Q: What surface does this nanobody cover on its target, the UPF0102 protein NOR51B_33 from Cellvibrionales?

Target: MRSEGNQWEIKAASFLRGHGLTIIVQNFTCPFGEIDLIGDDQGVIVFVEVRKRKRSRFGNAASSVGRAKQKKIIRSAAFYLQQHGAMADTHCRFDVIAYDVGADDPDTPKWLRSAFSANAMAHGYQTQ

Starting nanobody: EVQLVESGGGLVQAGGSLRLSCVASGINEGLLLLAWYRQPPGNERDWVATIFSKNAFYADSVKGRFTVSRDNAKNTLYLQMNSLEPEDTATYYCWDILDEIWGQGTLVTVSS

A: It covers a helix face, a neighboring loop and strand, and a stretch near the C-terminus. With each chain numbered sequentially, not by an antibody scheme, CDR2 meets a hydrophobic patch around target Ala78, Cys92 and Phe94, while CDR3 meets target Lys71 and Arg75. All structures and binding effects here are computed rather than measured, so they may be mistaken.

Q: What do the binder swaps Phe52Leu and Leu98Lys do?

A: Together they are predicted to be strongly deleterious. Binder Phe52 ordinarily fills the hydrophobic patch, and Leu98 lies against target Lys71 and Arg75. Lysine might be repelled there, but the variant has no reliable placement to confirm it.

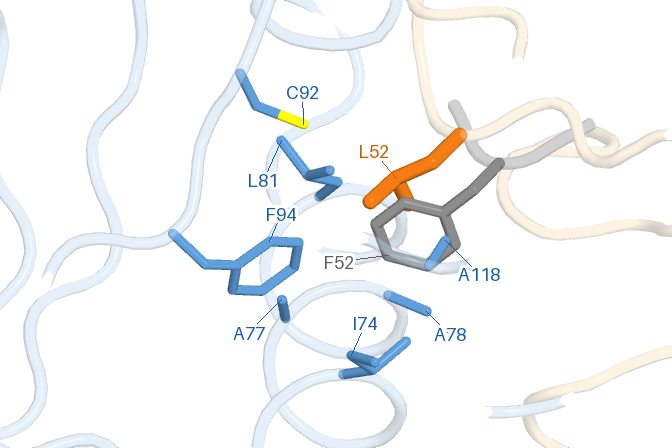
Phe52Leu near target Ala78, Cys92 and Phe94, with the old side chain gray, the new orange and target residues blue. Only one of the repeated predictions is pictured each time, with dashes for its possible hydrogen bonds; only those that persist from model to model count as bonds in the text.

Q: And Gly30Asn with Phe52Ile?

A: That pair is also predicted to be strongly deleterious against the start. Binder Gly30 only grazes target Phe79 and Gln82, so the likelier cause is beta-branched isoleucine fitting the patch poorly, though no dependable complex emerges.

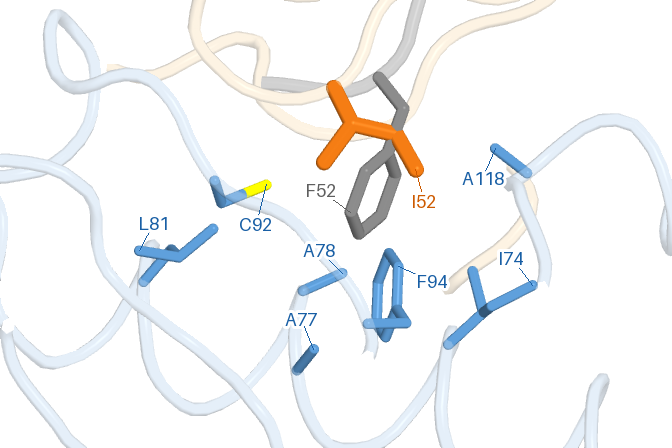
Phe52Ile among target Ile74, Ala78, Leu81 and Phe94.

Q: What about Gly30Asn with Lys54Ala?

A: This variant is predicted to be beneficial and becomes the best design so far. Binder Asn30 just brushes target Gln82. Ala54 still rests against target Asp89, Thr90 and His91, without the earlier backbone hydrogen bond to Thr90. A long side chain seems unnecessary there, but the contacts do not explain the gain.

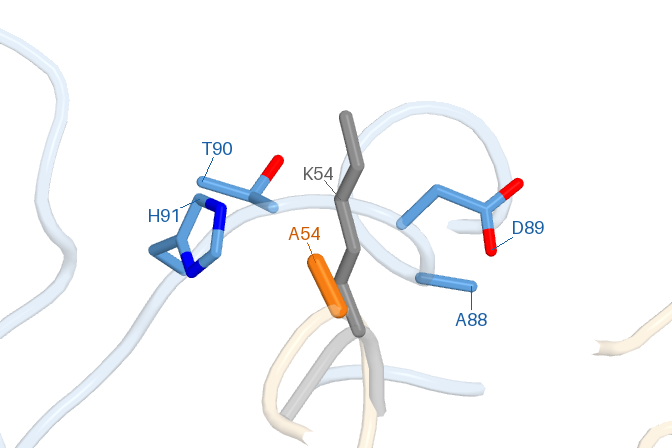
Lys54Ala beside target Asp89, Thr90 and His91.

Q: Building on that, how do Phe57Tyr and Glu100Asn fare?

A: They are predicted to be highly deleterious, leaving no trustworthy binding position. Binder Phe57 had leaned on target Asn119, while Glu100 made a salt bridge to target Lys71 and a hydrogen bond to Tyr125. Either the added hydroxyl or the lost charge could matter.

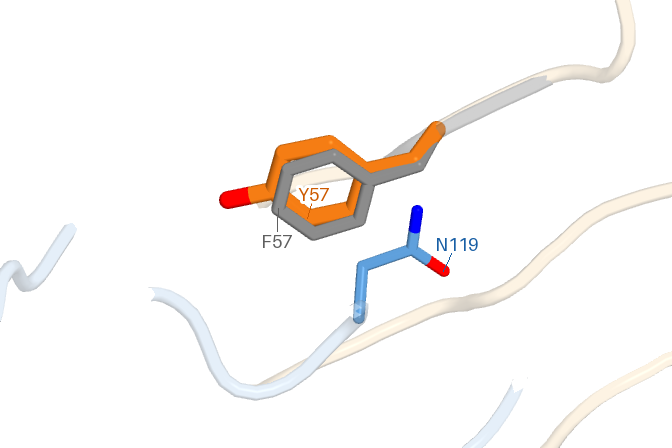
Phe57Tyr overlaid on the earlier pose, beside target Asn119.

Q: Ser53Asn with Phe57Leu?

A: The combination is predicted to be deleterious. Binder Asn53, like serine, hydrogen-bonds to the target loop's backbone, and Leu57 still touches target Asn119. However, binder Trp47 loses its contact with Asn119 and Thr50 its hydrogen bond, which may contribute.

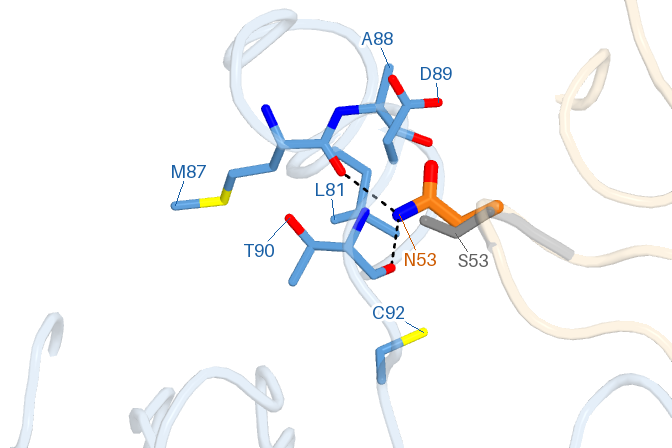
Ser53Asn near target Leu81, Met87, Ala88 and Thr90.

Q: What happens with Asn30Ser and Phe52Met?

A: These swaps are predicted to be deleterious. Binder position 30 stays peripheral. Met52 remains in the patch, reaching target Ile74 and Ala77 but leaving Leu81. Its flexible chain may fill the space less firmly than the ring.

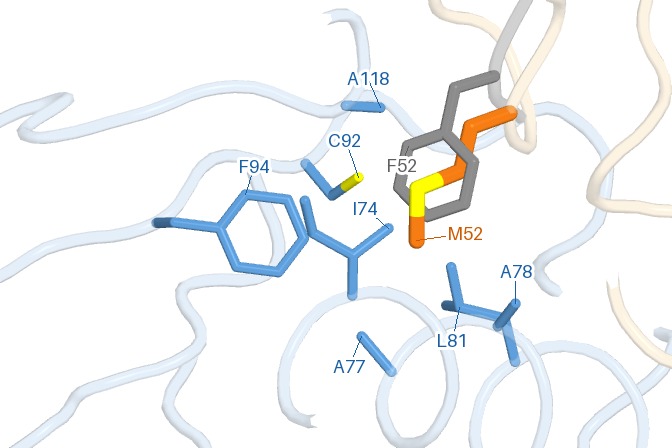
Phe52Met among target Ile74, Ala77, Leu81 and Phe94.

Q: Phe52Val with Glu100Trp?

A: The effect is predicted to be severely deleterious, and the binder cannot be placed with confidence. Valine may be too short to reach target Cys92 and Phe94, while tryptophan cannot supply glutamate's salt bridge to target Lys71.

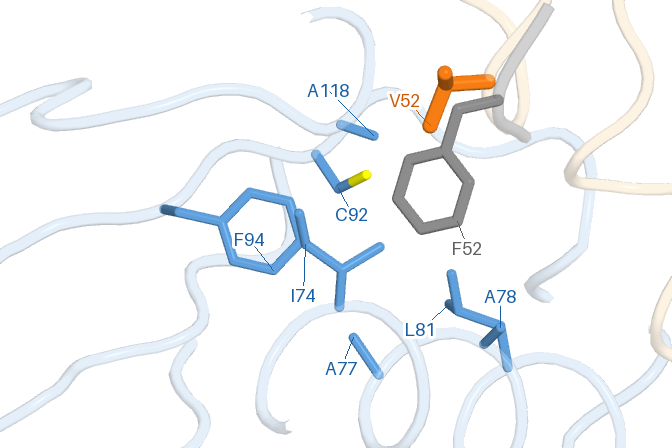
Phe52Val overlaid on the earlier pose, near target Ala78, Cys92 and Phe94.

Q: How about Phe52Tyr and Phe57Asn?

A: They too are predicted to be strongly deleterious, with no credible complex. Tyrosine would bring a hydroxyl into the hydrophobic patch, and asparagine removes the ring lying against target Asn119. Either could be costly.

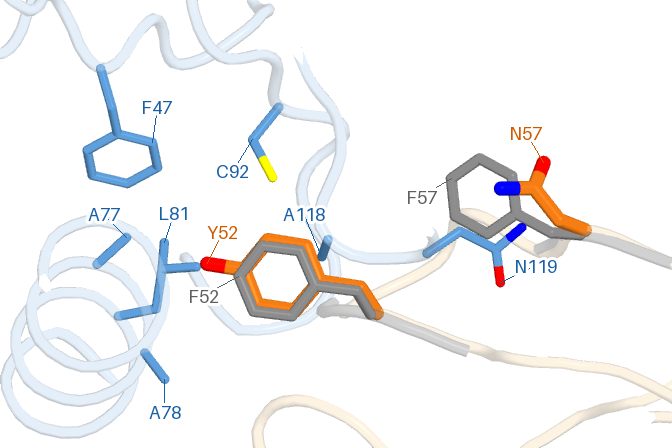
Phe52Tyr and Phe57Asn overlaid on the earlier pose, near target Leu81, Cys92 and Asn119.

Q: And Phe52Ser with Leu98Glu?

A: This variant is predicted to be highly deleterious. Binder Phe52 had occupied the patch, and Leu98 had rested on target Arg75 and Met121. Small, polar serine probably leaves the patch unfilled, but without a reliable structure glutamate's share is unclear.

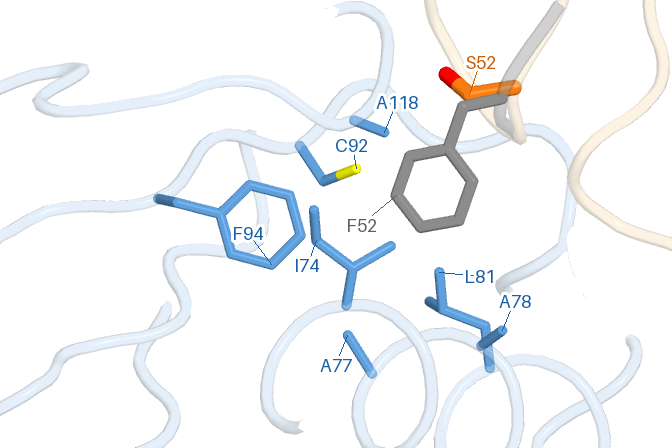
Phe52Ser overlaid on the earlier pose, near target Ala78, Phe94 and Ala118.

Q: What do Leu31Ile and Thr50Ser change?

A: They are predicted to be neutral and are not kept. Neither side chain at binder position 31 touches the target consistently. Ser50 gives up threonine's packing against target Asn119 but retains the hydrogen bond, suggesting the methyl group adds little.

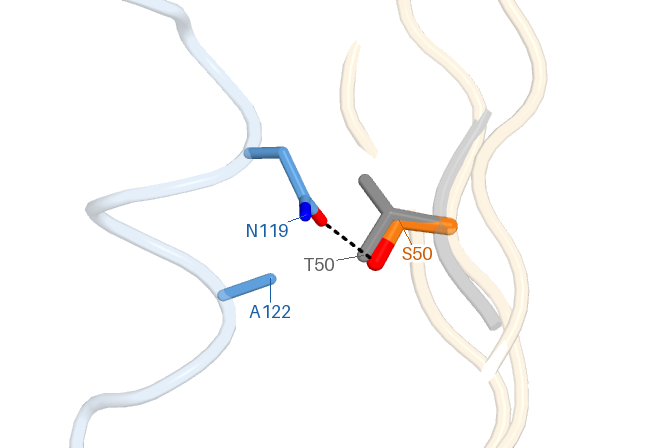
Thr50Ser beside target Asn119 and Ala122.

Q: Leu32Tyr with Phe57Asp?

A: This pair is predicted to be neutral as well, so the best design so far stands. Binder Tyr32 trades leucine's contacts with target Leu81 and Ala88 for a hydrogen bond to Gln82. Asp57 stays against target Asn119, although binder Thr50 no longer bonds to it. Gains and losses may cancel.

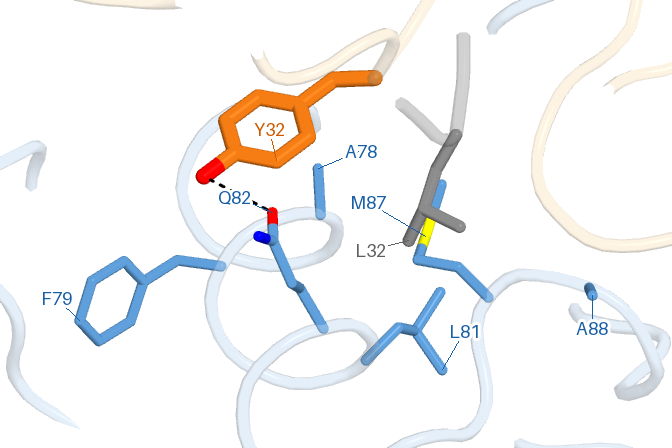
Leu32Tyr near target Ala78, Leu81, Gln82 and Ala88.

Q: What comes of Ala54Gly and Phe57Leu?

A: The result is predicted to be strongly deleterious. Binder Gly54 makes a backbone hydrogen bond to target Thr90 but loses alanine's packing along that loop. As in the earlier Leu57 variant, binder Trp47 and Thr50 lose interactions with target Asn119. The larger drop here may reflect glycine's missing methyl group or its flexibility.

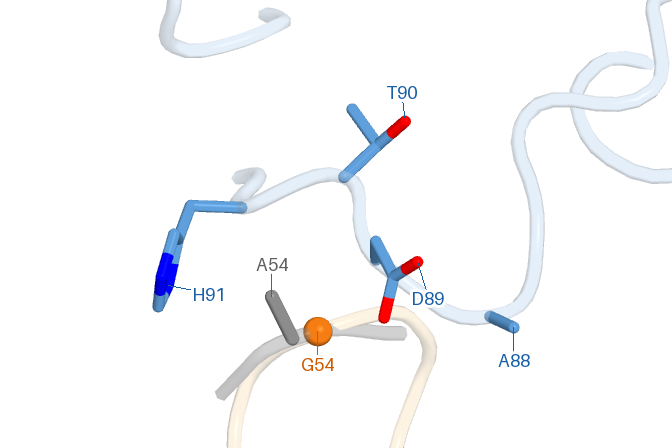
Ala54Gly beside target Asp89, Thr90 and His91.

Q: Asn28Trp with Leu98Pro?

A: These are predicted to be severely deleterious, and no convincing arrangement remains. Binder Asn28 had no lasting contact, whereas the Leu98 backbone hydrogen-bonded to target Arg75. Proline restricts the backbone and could distort this part of CDR3.

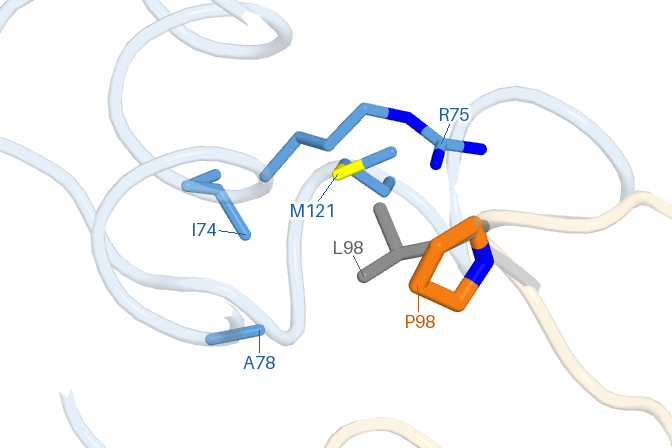
Leu98Pro overlaid on the earlier pose, near target Arg75 and Met121.

Q: What if Leu32Tyr comes with Asn55Leu?

A: That pairing is predicted to be deleterious. Binder Leu55 touches target Thr90 but loses asparagine's hydrogen bonds to His91 and the Cys92 backbone. The binder shifts, and its Tyr32 now meets the target's Phe32. Since Leu32Tyr also appears in a neutral variant, those lost bonds are the likelier cause.

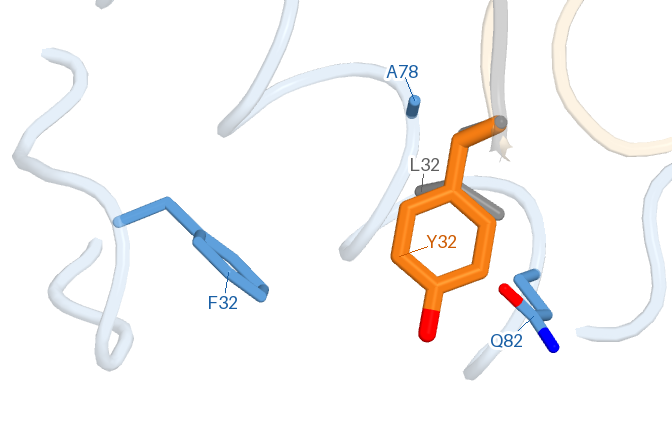
Leu32Tyr near target Phe32, Ala78 and Gln82, with the old binder overlaid on the new pose.

Q: And Asn28Leu with Leu98Phe?

A: The variant is predicted to be neutral and is set aside. Binder position 28 still makes no regular contact. Phe98 keeps the backbone bond and packing with target Arg75, exchanging Met121 for Ala78, so a ring seems to fit without obvious advantage.

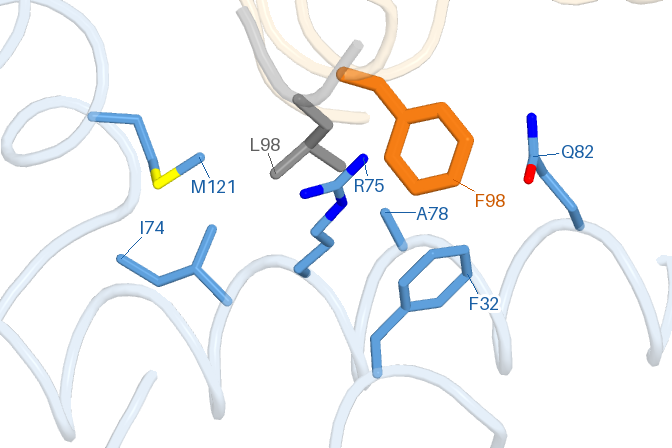
Leu98Phe near target Arg75, Ala78 and Met121.

Q: How do Thr50Ala and Phe52Lys fare?

A: They are predicted to be highly deleterious, with the binding position unresolved. Alanine removes the hydroxyl that can bond to target Asn119, and lysine would put a charge in the hydrophobic patch, probably the greater cost.

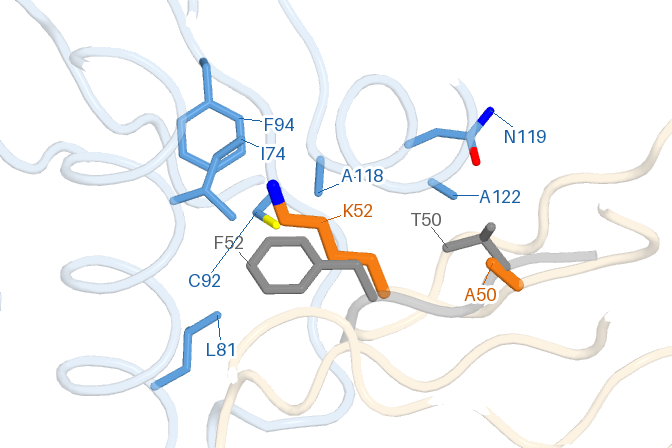
Phe52Lys and Thr50Ala overlaid on the earlier pose, near target Cys92, Phe94 and Asn119.

Q: Ser53Tyr with Ala54Asn?

A: This combination is predicted to be strongly deleterious. Binder Tyr53 reaches target Leu81 but forfeits serine's hydrogen bonds to the backbone of Ala88 and Thr90. Binder Asn54 only skims the loop that alanine sat against. The added bulk may keep the two loops apart.

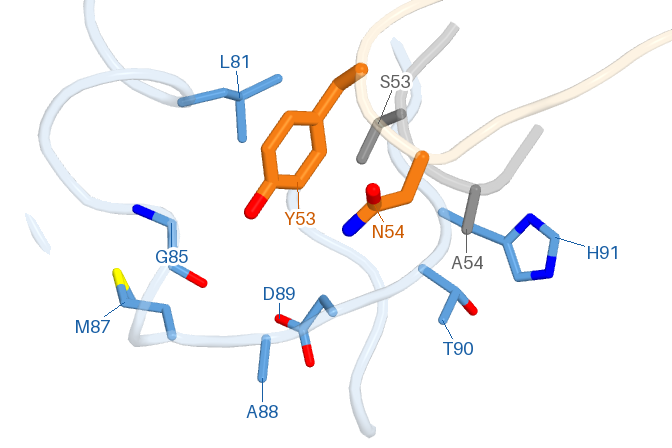
Ser53Tyr and Ala54Asn near target Leu81, Ala88, Asp89 and Thr90.

Q: What about Leu32Val with Phe52Leu?

A: The pair is predicted to be beneficial, and both swaps join the best design so far. Binder Leu52 keeps phenylalanine's partners in the patch, Val32 adds a backbone hydrogen bond to target Gln82, and binder Leu33 now reaches target Ile74 and Ala78. Smaller side chains may let the binder settle against the helix, outweighing its lost bonds to target Asn119 and Ala122. The earlier drop with Phe52Leu therefore seems to depend on context, perhaps Leu98Lys.

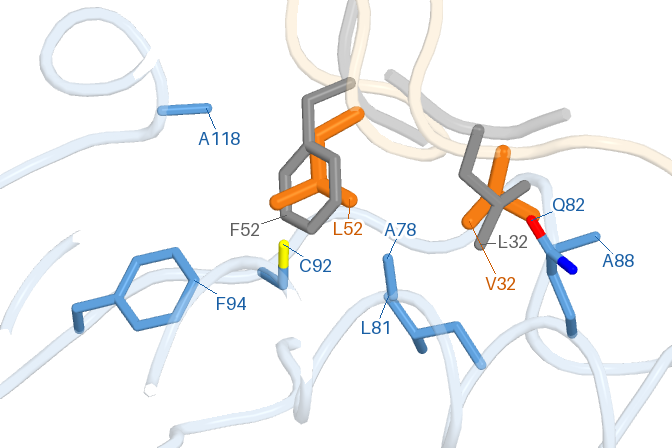
Phe52Leu and Leu32Val near target Ala78, Gln82, Cys92 and Phe94.

Q: From there, what do Leu98Asn and Asp99Arg do?

A: They are predicted to be beneficial and are carried forward. Binder Asn98 gives up leucine's contacts with target Ala78 and Phe79 but hydrogen-bonds to both the side chain and backbone of Arg75. Where binder Asp99 had no stable partner, Arg99 bonds to target Gln82, as binder Glu29 now does too. This polar network plausibly explains the gain, though neither swap is tested alone.

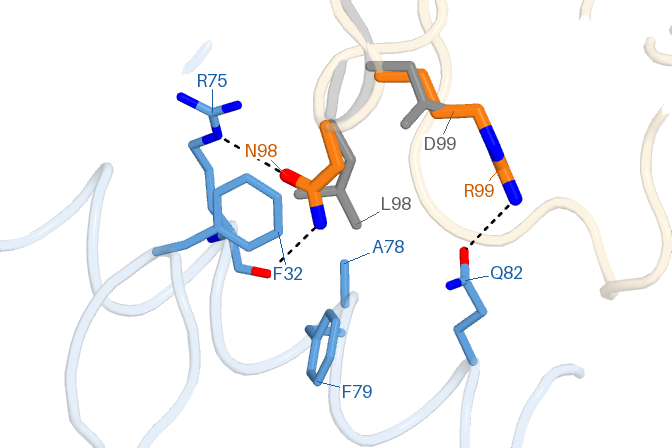
Leu98Asn and Asp99Arg near target Phe32, Arg75 and Gln82.

Q: Which design is best overall?

A: The one carrying Gly30Asn, Leu32Val, Phe52Leu, Lys54Ala, Leu98Asn and Asp99Arg. It is predicted to be far better than the start, with a confidently modelled interface.

Final nanobody: EVQLVESGGGLVQAGGSLRLSCVASGINENLVLLAWYRQPPGNERDWVATILSANAFYADSVKGRFTVSRDNAKNTLYLQMNSLEPEDTATYYCWDINREIWGQGTLVTVSS

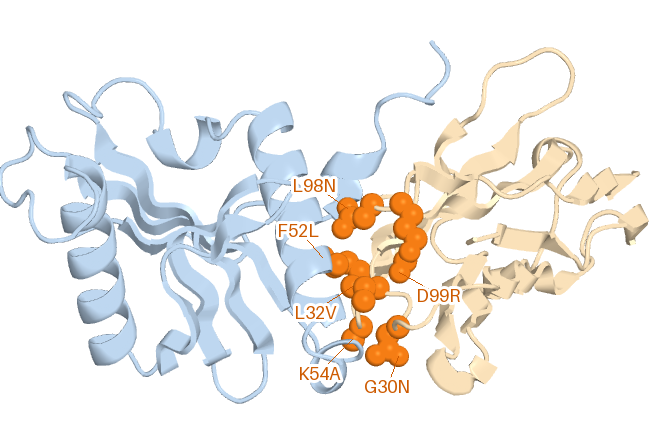
The whole final complex, with the target pale blue, the binder pale orange and side chains that differ from the start as orange spheres.

Q: So what does this target want from a binder?

A: The predictions favor a hydrophobic center with hydrogen bonds around it, though paired swaps leave individual preferences inferred. Binder position 52 fills the patch at target Ala78, Cys92, Phe94 and Ala118, with phenylalanine or, alongside Val32, leucine. Small Ser53 and Ala54 in the binder fit the loop around target Thr90, and binder Asn55 bonds to the target's Cys92 backbone. Along the helix, binder Asn98 and Arg99 are favored together as partners for target Arg75 and Gln82. Binder Glu100 supplies a salt bridge, while Phe57 and the framework cover target Asn119 and Tyr125.

The predictions disfavor variants with polar, charged or beta-branched residues at binder position 52, added bulk at 53 and 54, glycine at 54, leucine at 55 or 57, lysine, glutamate or proline at 98, or loss of the negative charge at 100.